# Editing a minibinder against alkyl hydroperoxide reductase

The target is alkyl hydroperoxide reductase from Paenibacillus alba.

Target sequence: MKSQLIKDTGPEKGEEILTQTFRSYDGNDIELNFASNGATLICLSLYCSHCVDLLPQISVIREQSGLEVYLFIDGDKEDLVELSEYFQWDFSLILLSIDQMFSCFQVSHHPFVIVVDGYGIVKSKGIIYNAEDFIKLTQMTEVV

Starting binder: NTPEQEAQKERAKELIWELLFIALQTYEEIAARVSEEGAEEPKEEYKKIFRAGMALLKEVKAQ

Computed backbone of the complex, before any changes:
Amino acid sequence: MKSQLIKDTGPEKGEEILTQTFRSYDGNDIELNFASNGATLICLSLYCSHCVDLLPQISVIREQSGLEVYLFIDGDKEDLVELSEYFQWDFSLILLSIDQMFSCFQVSHHPFVIVVDGYGIVKSKGIIYNAEDFIKLTQMTEVV
Amino acid sequence: NTPEQEAQKERAKELIWELLFIALQTYEEIAARVSEEGAEEPKEEYKKIFRAGMALLKEVKAQ
């Protein structure tokens, strides 16, 4: 069996994620800004039990990476407000539909993570279910 | 609250998250079967489960 059967979604490693502007869940504009450090993009749906299970670990993922987090959630605005208040998230939170996650980032499986460098170049991507999966995902980049 | 009371709150929140995950996962399995047998909009019940879990978490946090 060759490993060529590509069932992974999301952007290809080495592809550039272009800077673009999104509407924050609370109505402000958010521009993706990768600065000198890069960023972690996280795509979730509240209609996904594994995504809901990941929610308490998003802050841990941010602390472990040391990168800015852009959290994209498919759901109702009211639920995003409640989640942000409950967890006291201080990173970018964007209401984005499943269809928009596919058109913007080619993401069709969730929970999905994309790690980019300061130039927006994809270094790691994939499905994660917890913070330990995130560590494994980012360690694979260092092996190359 | 005392340190012991705060520890109890944290354990309660962890349990509620675990139960919420199990409930949502179970509902997903049921909804998938119903969708195969007929067209329905199962998301409203899913939202009710999610919101019930959030309401409990908020009550525990407020104690």
């Amino acid at each position: 069996m060759k490993s060529q059967l590509i069932k992974d979604t999301g952007p290809e490693k080495g592809e550039e994620i272009l800077t673009q502007t999104f509407r924050s869940y609370d109505g402000n504009d958010i521009e993706l800004n990768f600065a000198s450090n890069g960023a972690t993009l996280i795509c979730l749906s509240l209609y996904c039990s594994h995504c809901v299970d990941l929610l308490p670990q998003i802050s841990v993922i941010r602390e472990q990476s040391g990168l800015e987090v852009y959290l994209f959630i498919d759901g109702d605005k009211e639920d995003l407000v409640e989640l942000s208040e409950y967890f006291q998230w201080d990173f970018s939170l964007i209401l984005l539909s499943i269809d928009q996650m596919f058109s913007c980032f080619q993401v069709s499986h969730h929970p999905f993570v994309i790690v980019v460098d300061g130039y927006g170049i994809v270094k790691s991507k994939g499905i994660i279910y917890n913070a330990e999966d995130f560590i494994k995902l980012t360690q694979m980049t260092e092996v190359v | 609250n005392t340190p012991e009371q705060e520890a109890q709150k944290e354990r309660a929140k962890e349990l509620i998250w675990e139960l919420l995950f199990i409930a949502l996962q179970t509902y997903e399995e049921i909804a998938a079967r119903v969708s195969e047998e007929g067209a329905e909009e199962p998301k409203e019940e899913y939202k009710k489960i999610f919101r019930a879990g959030m309401a409990l978490l908020k009550e525990v946090k407020a104690q």

Every structure here, and every verdict on whether binding rises, falls or holds, is computed rather than measured.

## Glutamate in place of Gln8, lysine in place of Phe21

True or false: these two edits to the binder's first helix weaken its binding.

Prediction: True, binding is weaker.

Phe21 rests against the target's Ser49, His50 and Asp53, while lysine reaches only Asp53. The binder's Leu20 also loses the target's Val52. Position 8 has no steady contact either way, but neither edit can be blamed alone. The starting design remains the incumbent, the best so far.

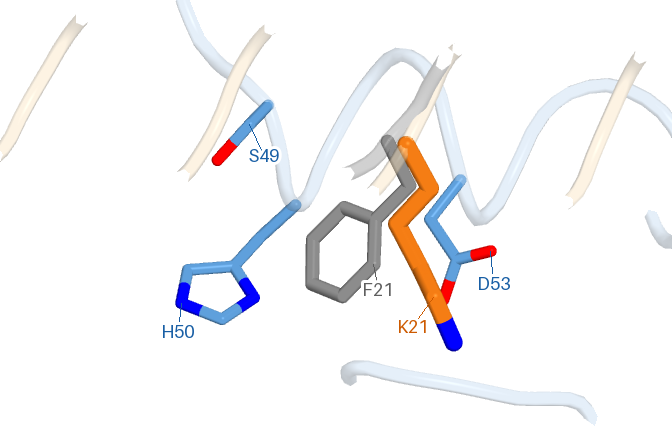
Lysine in place of Phe21 near Ser49, His50 and Asp53, with the old side chain gray, the new one orange and target residues blue. Here and below, any dashes link polar atoms that lie close in one sampled model; the discussion ignores those that don't recur across predictions.

## Arginine in place of Gln25, leucine in place of Met54

Would this variant, with one edit in each helix, be a better or worse one to order than the incumbent?

Prediction: Better; binding improves.

On the second helix, leucine keeps methionine's contacts with the target's Leu83 and Tyr86 and adds Glu82. The binder's Trp17 now reaches Tyr86 too, while position 25 only grazes the target either way. Less flexible leucine may suit this greasy patch, though the edits share the credit. Both enter the incumbent.

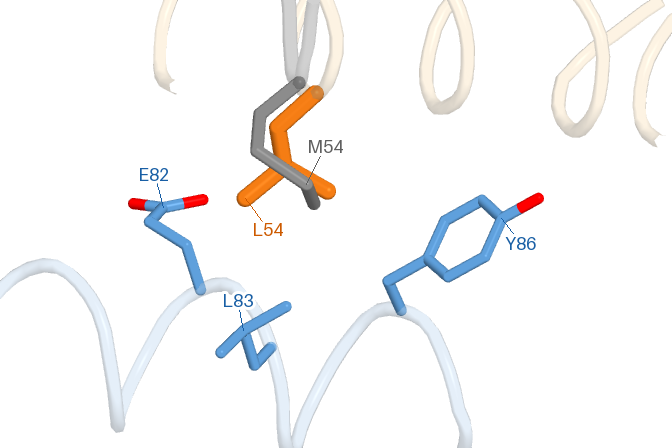
Leucine in place of Met54, beside the target's Glu82, Leu83 and Tyr86.

## Lysine in place of Glu28, glutamate in place of Lys61

Do these two charge reversals strengthen the binder's hold?

Prediction: No, binding gets weaker.

Glu28, on the first helix, hydrogen-bonds to the side chain and backbone of the target's Ser49. Lysine cannot accept those bonds and finds the backbone of the target's Tyr47 instead. On the second helix, glutamate gives up Lys61's packing and backbone hydrogen bond with the target's Tyr86. Either loss could matter, and the incumbent stays.

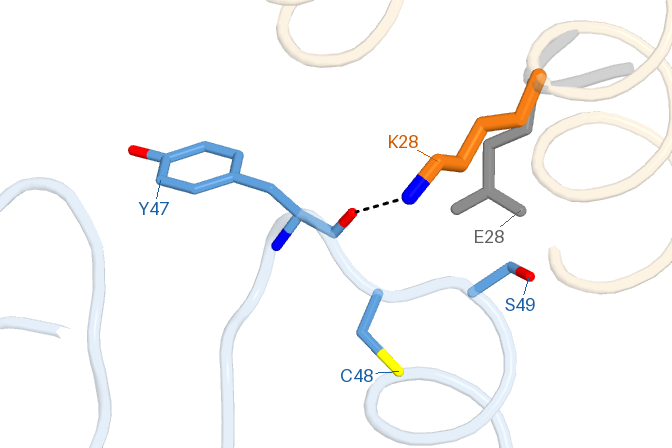
Lysine in place of Glu28, beside the target's Tyr47, Cys48 and Ser49.

## Phenylalanine in place of Tyr46, leucine in place of Lys47

Could you assess whether these neighboring second-helix edits make a better or a worse binder?

Prediction: Neither; binding stays comparable.

Without its hydroxyl, position 46 loses hydrogen bonds to the target backbone at Leu46, Cys48 and Ser49, but its packing spreads to Cys48, Ser49 and Val52. Leucine keeps Lys47's contact with the target's Tyr47 and forfeits a salt bridge to Asp76. Extra packing may offset the polar losses. Neither edit is kept.

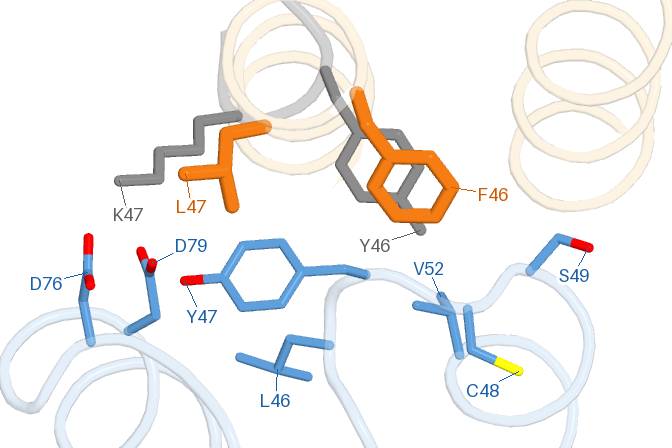
Phenylalanine in place of Tyr46 and leucine in place of Lys47, with the target's Leu46 to Ser49, Val52, Asp76 and Asp79.

## Serine in place of Tyr46

True or false: serine in place of the binder's Tyr46 makes a weaker binder.

Prediction: True, it binds less well.

Serine still touches the target's Tyr47, but loses the packing on its Leu46 and all the backbone hydrogen bonds. A salt bridge from the binder's Lys43 to the target's Asp74 appears without rescuing it. The ring's bulk and reach seem to matter, and tyrosine stays.

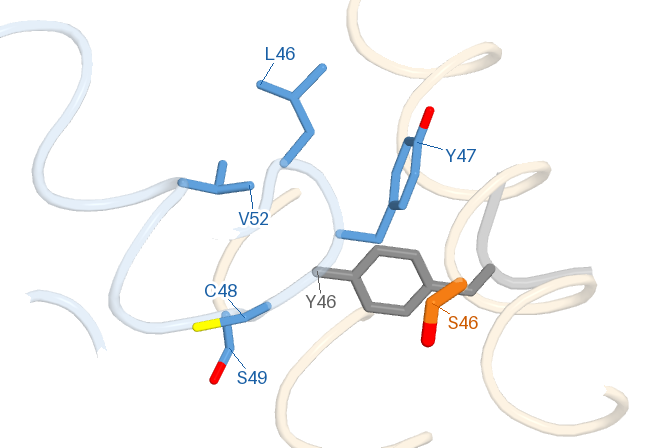
Serine in place of Tyr46, facing the target's Leu46 to Ser49 and Val52.

## Lysine in place of Phe21

I'm deciding whether to order this edit by itself. Does it bind better or worse than the incumbent?

Prediction: Neither, it's about the same.

Lysine gives up the target's Ser49 and His50 but forms a salt bridge with Asp53, plausibly an even trade. That bridge was absent when lysine came with Glu8 on the starting design, though the different backgrounds prevent blaming Glu8. The incumbent is unchanged.

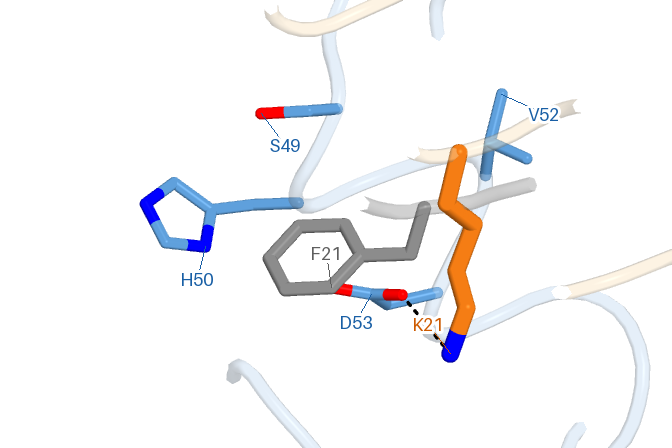
Lysine in place of Phe21, with the target's Ser49, His50, Val52 and Asp53.

## Phenylalanine in place of both Trp17 and Tyr46

Does phenylalanine at these sites, one in each helix, tighten the binder's grip?

Prediction: No, binding stays roughly where it was.

At position 17, the smaller ring keeps the target's Pro56, Tyr86 and Phe87 but lets go of Val52 and Leu55. Phe46 packs only on the target's Tyr47, while the binder's Leu24 gains Tyr47 and Cys48. Aromatic rings may be enough at both sites, but the edits are not adopted.

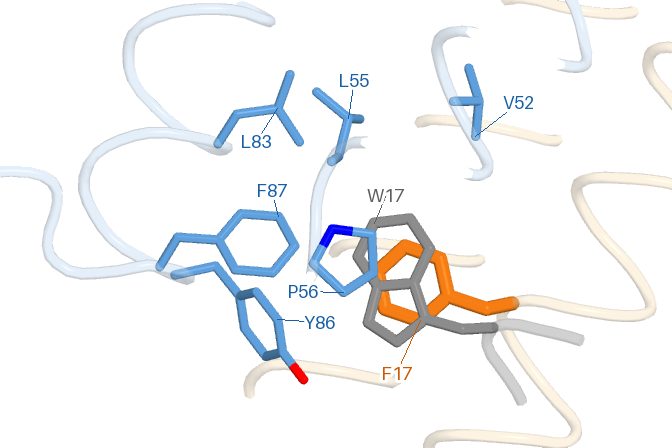
Phenylalanine in place of Trp17, among the target's Val52, Leu55, Pro56, Leu83, Tyr86 and Phe87.

## Valine in place of Tyr46, histidine in place of Arg51

Do these second-helix edits turn the incumbent into a better or a worse binder?

Prediction: A far worse binder.

Valine, like serine, touches only the target's Tyr47. Shorter and mostly uncharged, histidine replaces Arg51's salt bridges to the target's Asp76 and Asp79 with a hydrogen bond to Asp79. The binder's Lys47 loses Asp76 as well. Losing a ring and the charge pairing together probably explains the drop, and both edits are discarded.

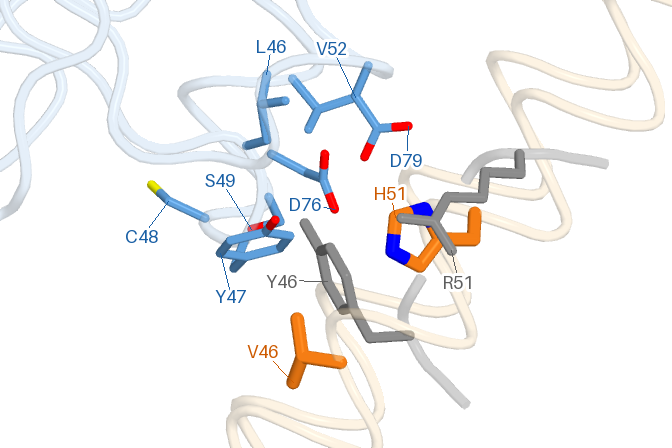
Valine in place of Tyr46 and histidine in place of Arg51, with the target's Leu46 to Ser49, Val52, Asp76 and Asp79.

## Tryptophan in place of Leu57

True or false: tryptophan in place of Leu57, on the second helix, weakens binding.

Prediction: True, and by a wide margin.

Both side chains lie against the target's Tyr86. With tryptophan, however, the binder's Leu54 loses the target's Leu83, and Lys61 loses its hydrogen bond to Tyr86's backbone. The large ring may push its neighbors out of position. Leucine stays.

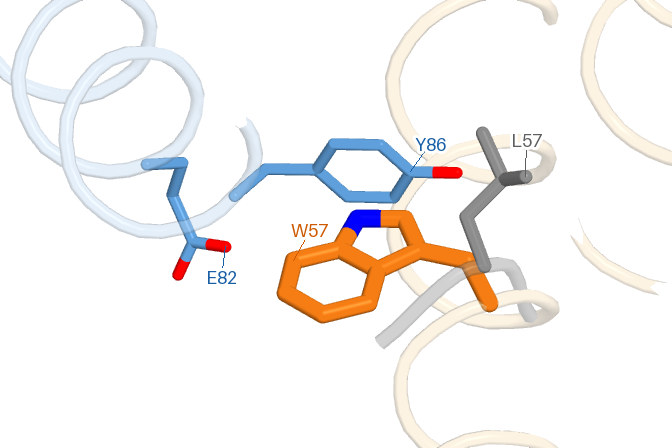
Tryptophan in place of Leu57, near the target's Glu82 and Tyr86.

## Tryptophan in place of Lys47

Would tryptophan at this second-helix position be a better or worse order than the incumbent?

Prediction: Much worse; binding drops sharply.

Lys47 lies along the target's Tyr47 and pairs with Asp76. The variant cannot be placed on the target with confidence, so its contacts are unknown. Leucine also lacked the charge and was tolerated alongside Phe46, which hints that bulk is the trouble. The edit is dropped.

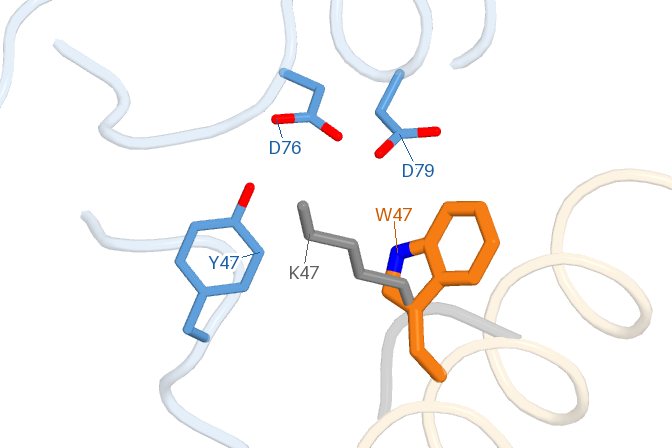
Tryptophan in place of Lys47, laid onto the earlier design's pose near the target's Tyr47, Asp76 and Asp79.

## Tyrosine in place of Phe21, glycine in place of Ser35

Do these edits, in the first helix and the connecting loop, strengthen the binder's hold?

Prediction: Yes, binding strengthens.

Tyrosine keeps the target's Ser49 and Asp53 but loses His50, and position 35 has no steady contact before or after. The binder's Leu24 and Arg25 gain packing, while Tyr46 loses some backbone hydrogen bonds. These contacts don't clearly explain the gain; glycine might ease the turn between helices. Both edits join the incumbent.

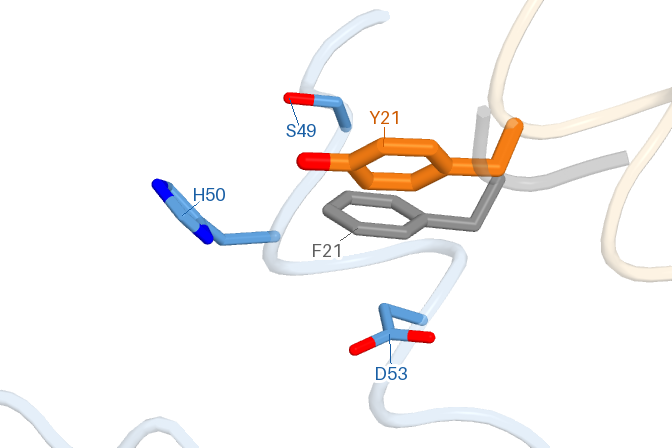
Tyrosine in place of Phe21, beside the target's Ser49, His50 and Asp53.

## Phenylalanine in place of Tyr27, histidine in place of Leu57

Could you judge whether this pair, one edit per helix, makes a better or a worse binder?

Prediction: A much worse one.

Either ring at position 27 only brushes the target's Tyr47. Histidine keeps Leu57's contact with the target's Tyr86 and adds a hydrogen bond, while the binder's Lys58 loses packing on Glu82. Contacts hardly account for so large a fall, though tryptophan's result suggests that rings suit position 57 poorly. The incumbent stands.

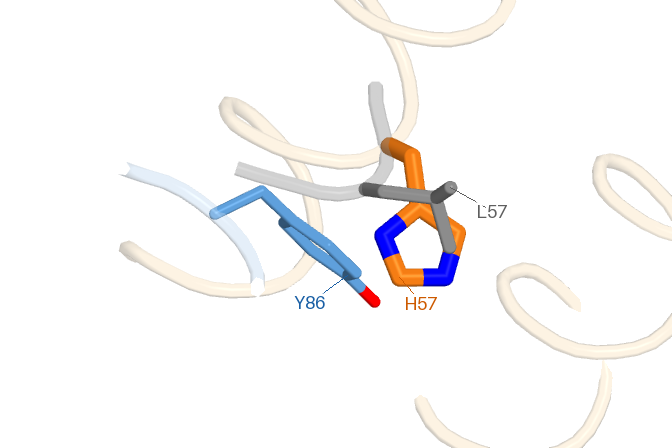
Histidine in place of Leu57, against the target's Tyr86.

## Tyrosine in place of Arg51, leucine in place of Lys58

True or false: these second-helix edits leave the binder weaker.

Prediction: True, far weaker.

In the incumbent, Arg51 pairs with the target's Asp76 and Asp79, and Lys58 with Glu82 and Glu85. Neither replacement can form salt bridges, and no reliable pose emerges. This acidic face probably needs some positive charge opposite it, though the edits cannot be separated. Neither is kept.

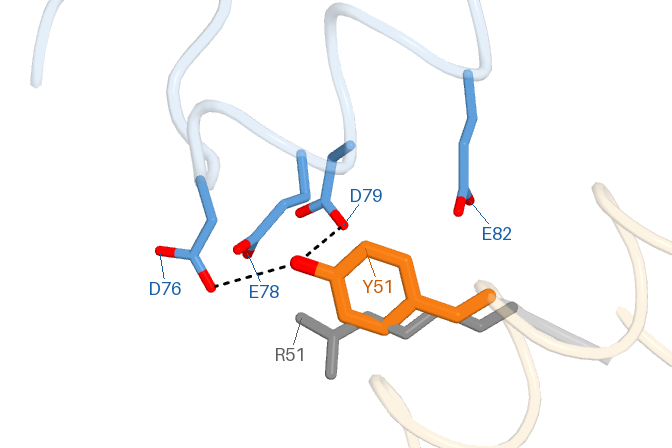
Tyrosine in place of Arg51, with the target's Asp76, Glu78, Asp79 and Glu82.

## Isoleucine in place of Lys47

I'm weighing an order for isoleucine in place of the binder's Lys47. Does it bind better or worse than the incumbent?

Prediction: Worse; binding drops.

Isoleucine keeps the target's Tyr47 but loses the Asp76 salt bridge, and the binder's Leu24 slips off Tyr47, Cys48 and Ser49. Since leucine with Phe46 managed without that bridge, isoleucine's branching close to the backbone may share the blame. Lysine stays.

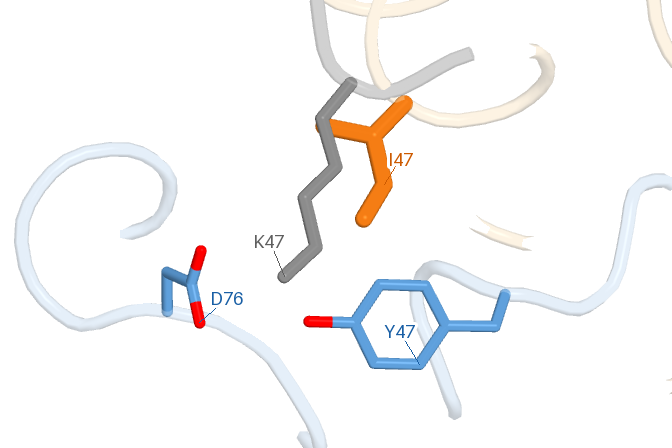
Isoleucine in place of Lys47, near the target's Tyr47 and Asp76.

## Alanine in place of Tyr27, isoleucine in place of Leu54

Does this edit to each helix strengthen binding?

Prediction: No, it weakens it.

Alanine gives up Tyr27's faint contact with the target's Tyr47. Isoleucine keeps the target's Glu82 and Leu83 but misses Tyr86, which both leucine and methionine reached. The binder's Glu28 also loses packing on Cys48 and Ser49. Either edit could be responsible, and the incumbent remains.

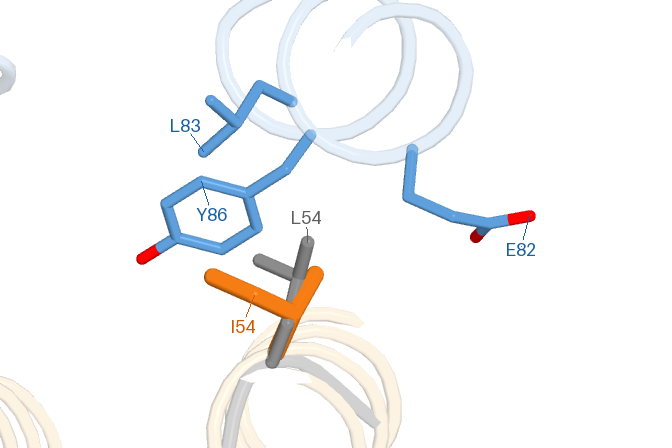
Isoleucine in place of Leu54, with the target's Glu82, Leu83 and Tyr86.

## Alanine in place of Leu24

Could you tell me whether alanine at this first-helix position makes a better or a worse binder?

Prediction: A better binder.

Leu24 touches the target's Tyr47, Cys48, Ser49 and Val52, whereas alanine touches only Ser49. Yet the binder's Tyr46 and Phe50 now pack on the target's Leu46, and Tyr46 regains a hydrogen bond to its backbone. A smaller side chain may let those rings settle closer. This design becomes the incumbent.

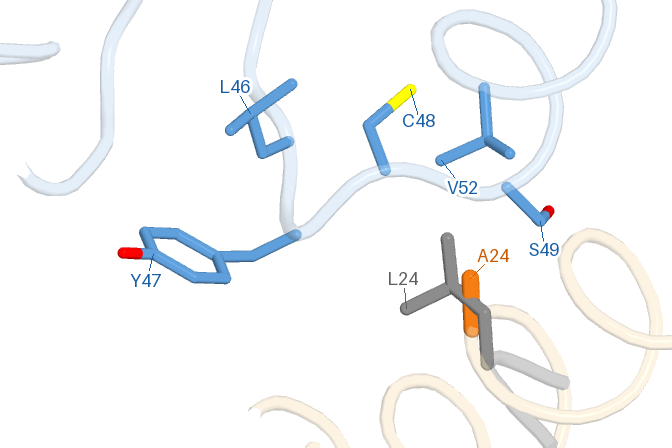
Alanine in place of Leu24, facing the target's Leu46 to Ser49 and Val52.

## Leucine in place of Lys47, lysine in place of Leu54

True or false: exchanging these second-helix residues weakens binding.

Prediction: True, it becomes much weaker.

Lys54 forms salt bridges with the target's Asp79 and Glu82 but abandons Leu83 and Tyr86. Leu47 loses the target's Tyr47 and Asp76, and the binder's Trp17 loses Leu55 and Tyr86. The binder appears to shift, with new charge pairs a poor substitute for hydrophobic packing. The exchange is not kept.

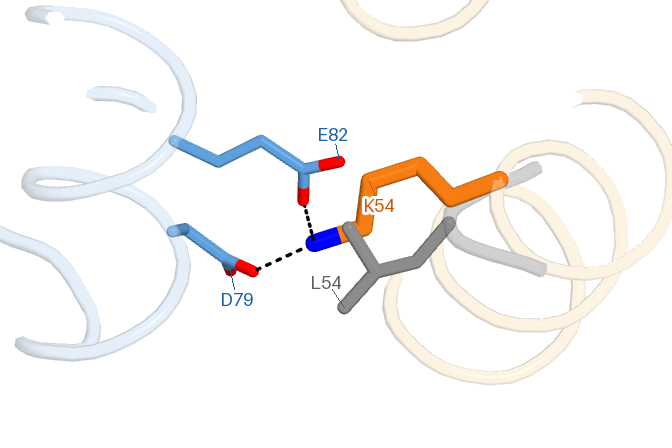
Lysine in place of Leu54 near the target's Asp79 and Glu82, with the old binder laid onto the new pose.

## Serine in place of Lys58

If I order serine at this second-helix position, should I expect better or worse binding than the incumbent's?

Prediction: Neither, about the same.

Serine loses the salt bridges to the target's Glu82 and Glu85 and only skims Tyr86. Those bridges may be exposed enough to add little, which casts suspicion on Arg51's replacement in the earlier pair with Leu58. The incumbent keeps lysine.

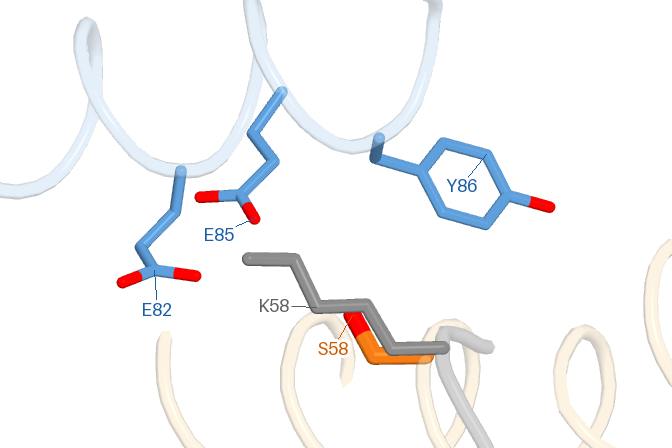
Serine in place of Lys58, with the target's Glu82, Glu85 and Tyr86.

## Valine in place of Trp17, histidine in place of Glu28

Do these first-helix edits strengthen the binder's hold?

Prediction: No, binding gets weaker.

Trp17 spans the target's Val52, Leu55, Pro56, Tyr86 and Phe87, while valine reaches only Pro56. Histidine makes no steady contact, so Glu28's hydrogen bonds to the target's Ser49 vanish. Both losses plausibly contribute, and neither edit is kept.

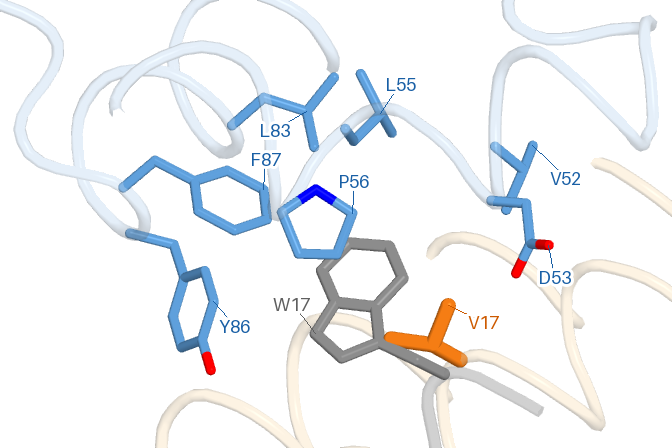
Valine in place of Trp17, among the target's Val52, Asp53, Leu55, Pro56, Leu83, Tyr86 and Phe87.

## What this target wants

The best design carries Tyr21, Ala24, Arg25, Gly35 and Leu54. It is predicted to bind far better than the start, with a confidently modelled interface.

Final binder: NTPEQEAQKERAKELIWELLYIAARTYEEIAARVGEEGAEEPKEEYKKIFRAGLALLKEVKAQ

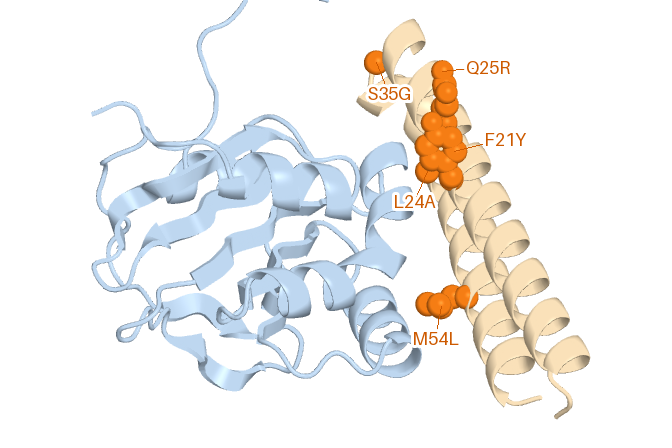
The final complex, with the target pale blue, the binder pale orange and side chains that differ from the start as orange spheres.

The predictions favor a hydrophobic center. An aromatic ring at binder position 17 covers the target's Pro56, Tyr86 and Phe87, and another at 46 meets the loop around the target's Tyr47. The binder's Phe50, never edited, packs on the target's Leu46, Leu55 and Leu83. Leucines at 54 and 57 sit against the target's Tyr86, and a small residue at 24 seems to leave useful room.

Around that center, they favor keeping the binder's Glu28 for the target's Ser49, and Lys47 and Arg51 for the acidic patch at Asp76 and Asp79. Lys61 bonds to the backbone of the target's Tyr86, though it was never changed alone. Binder positions 21 and 58 look more forgiving.

The computed results argue against serine at binder position 46, tryptophan or isoleucine at 47, and tryptophan at 57. With less certainty, since these edits came in pairs, they also discourage valine at 17 or 46, lysine or isoleucine at 54, histidine at 57, and replacing Glu28 or Arg51.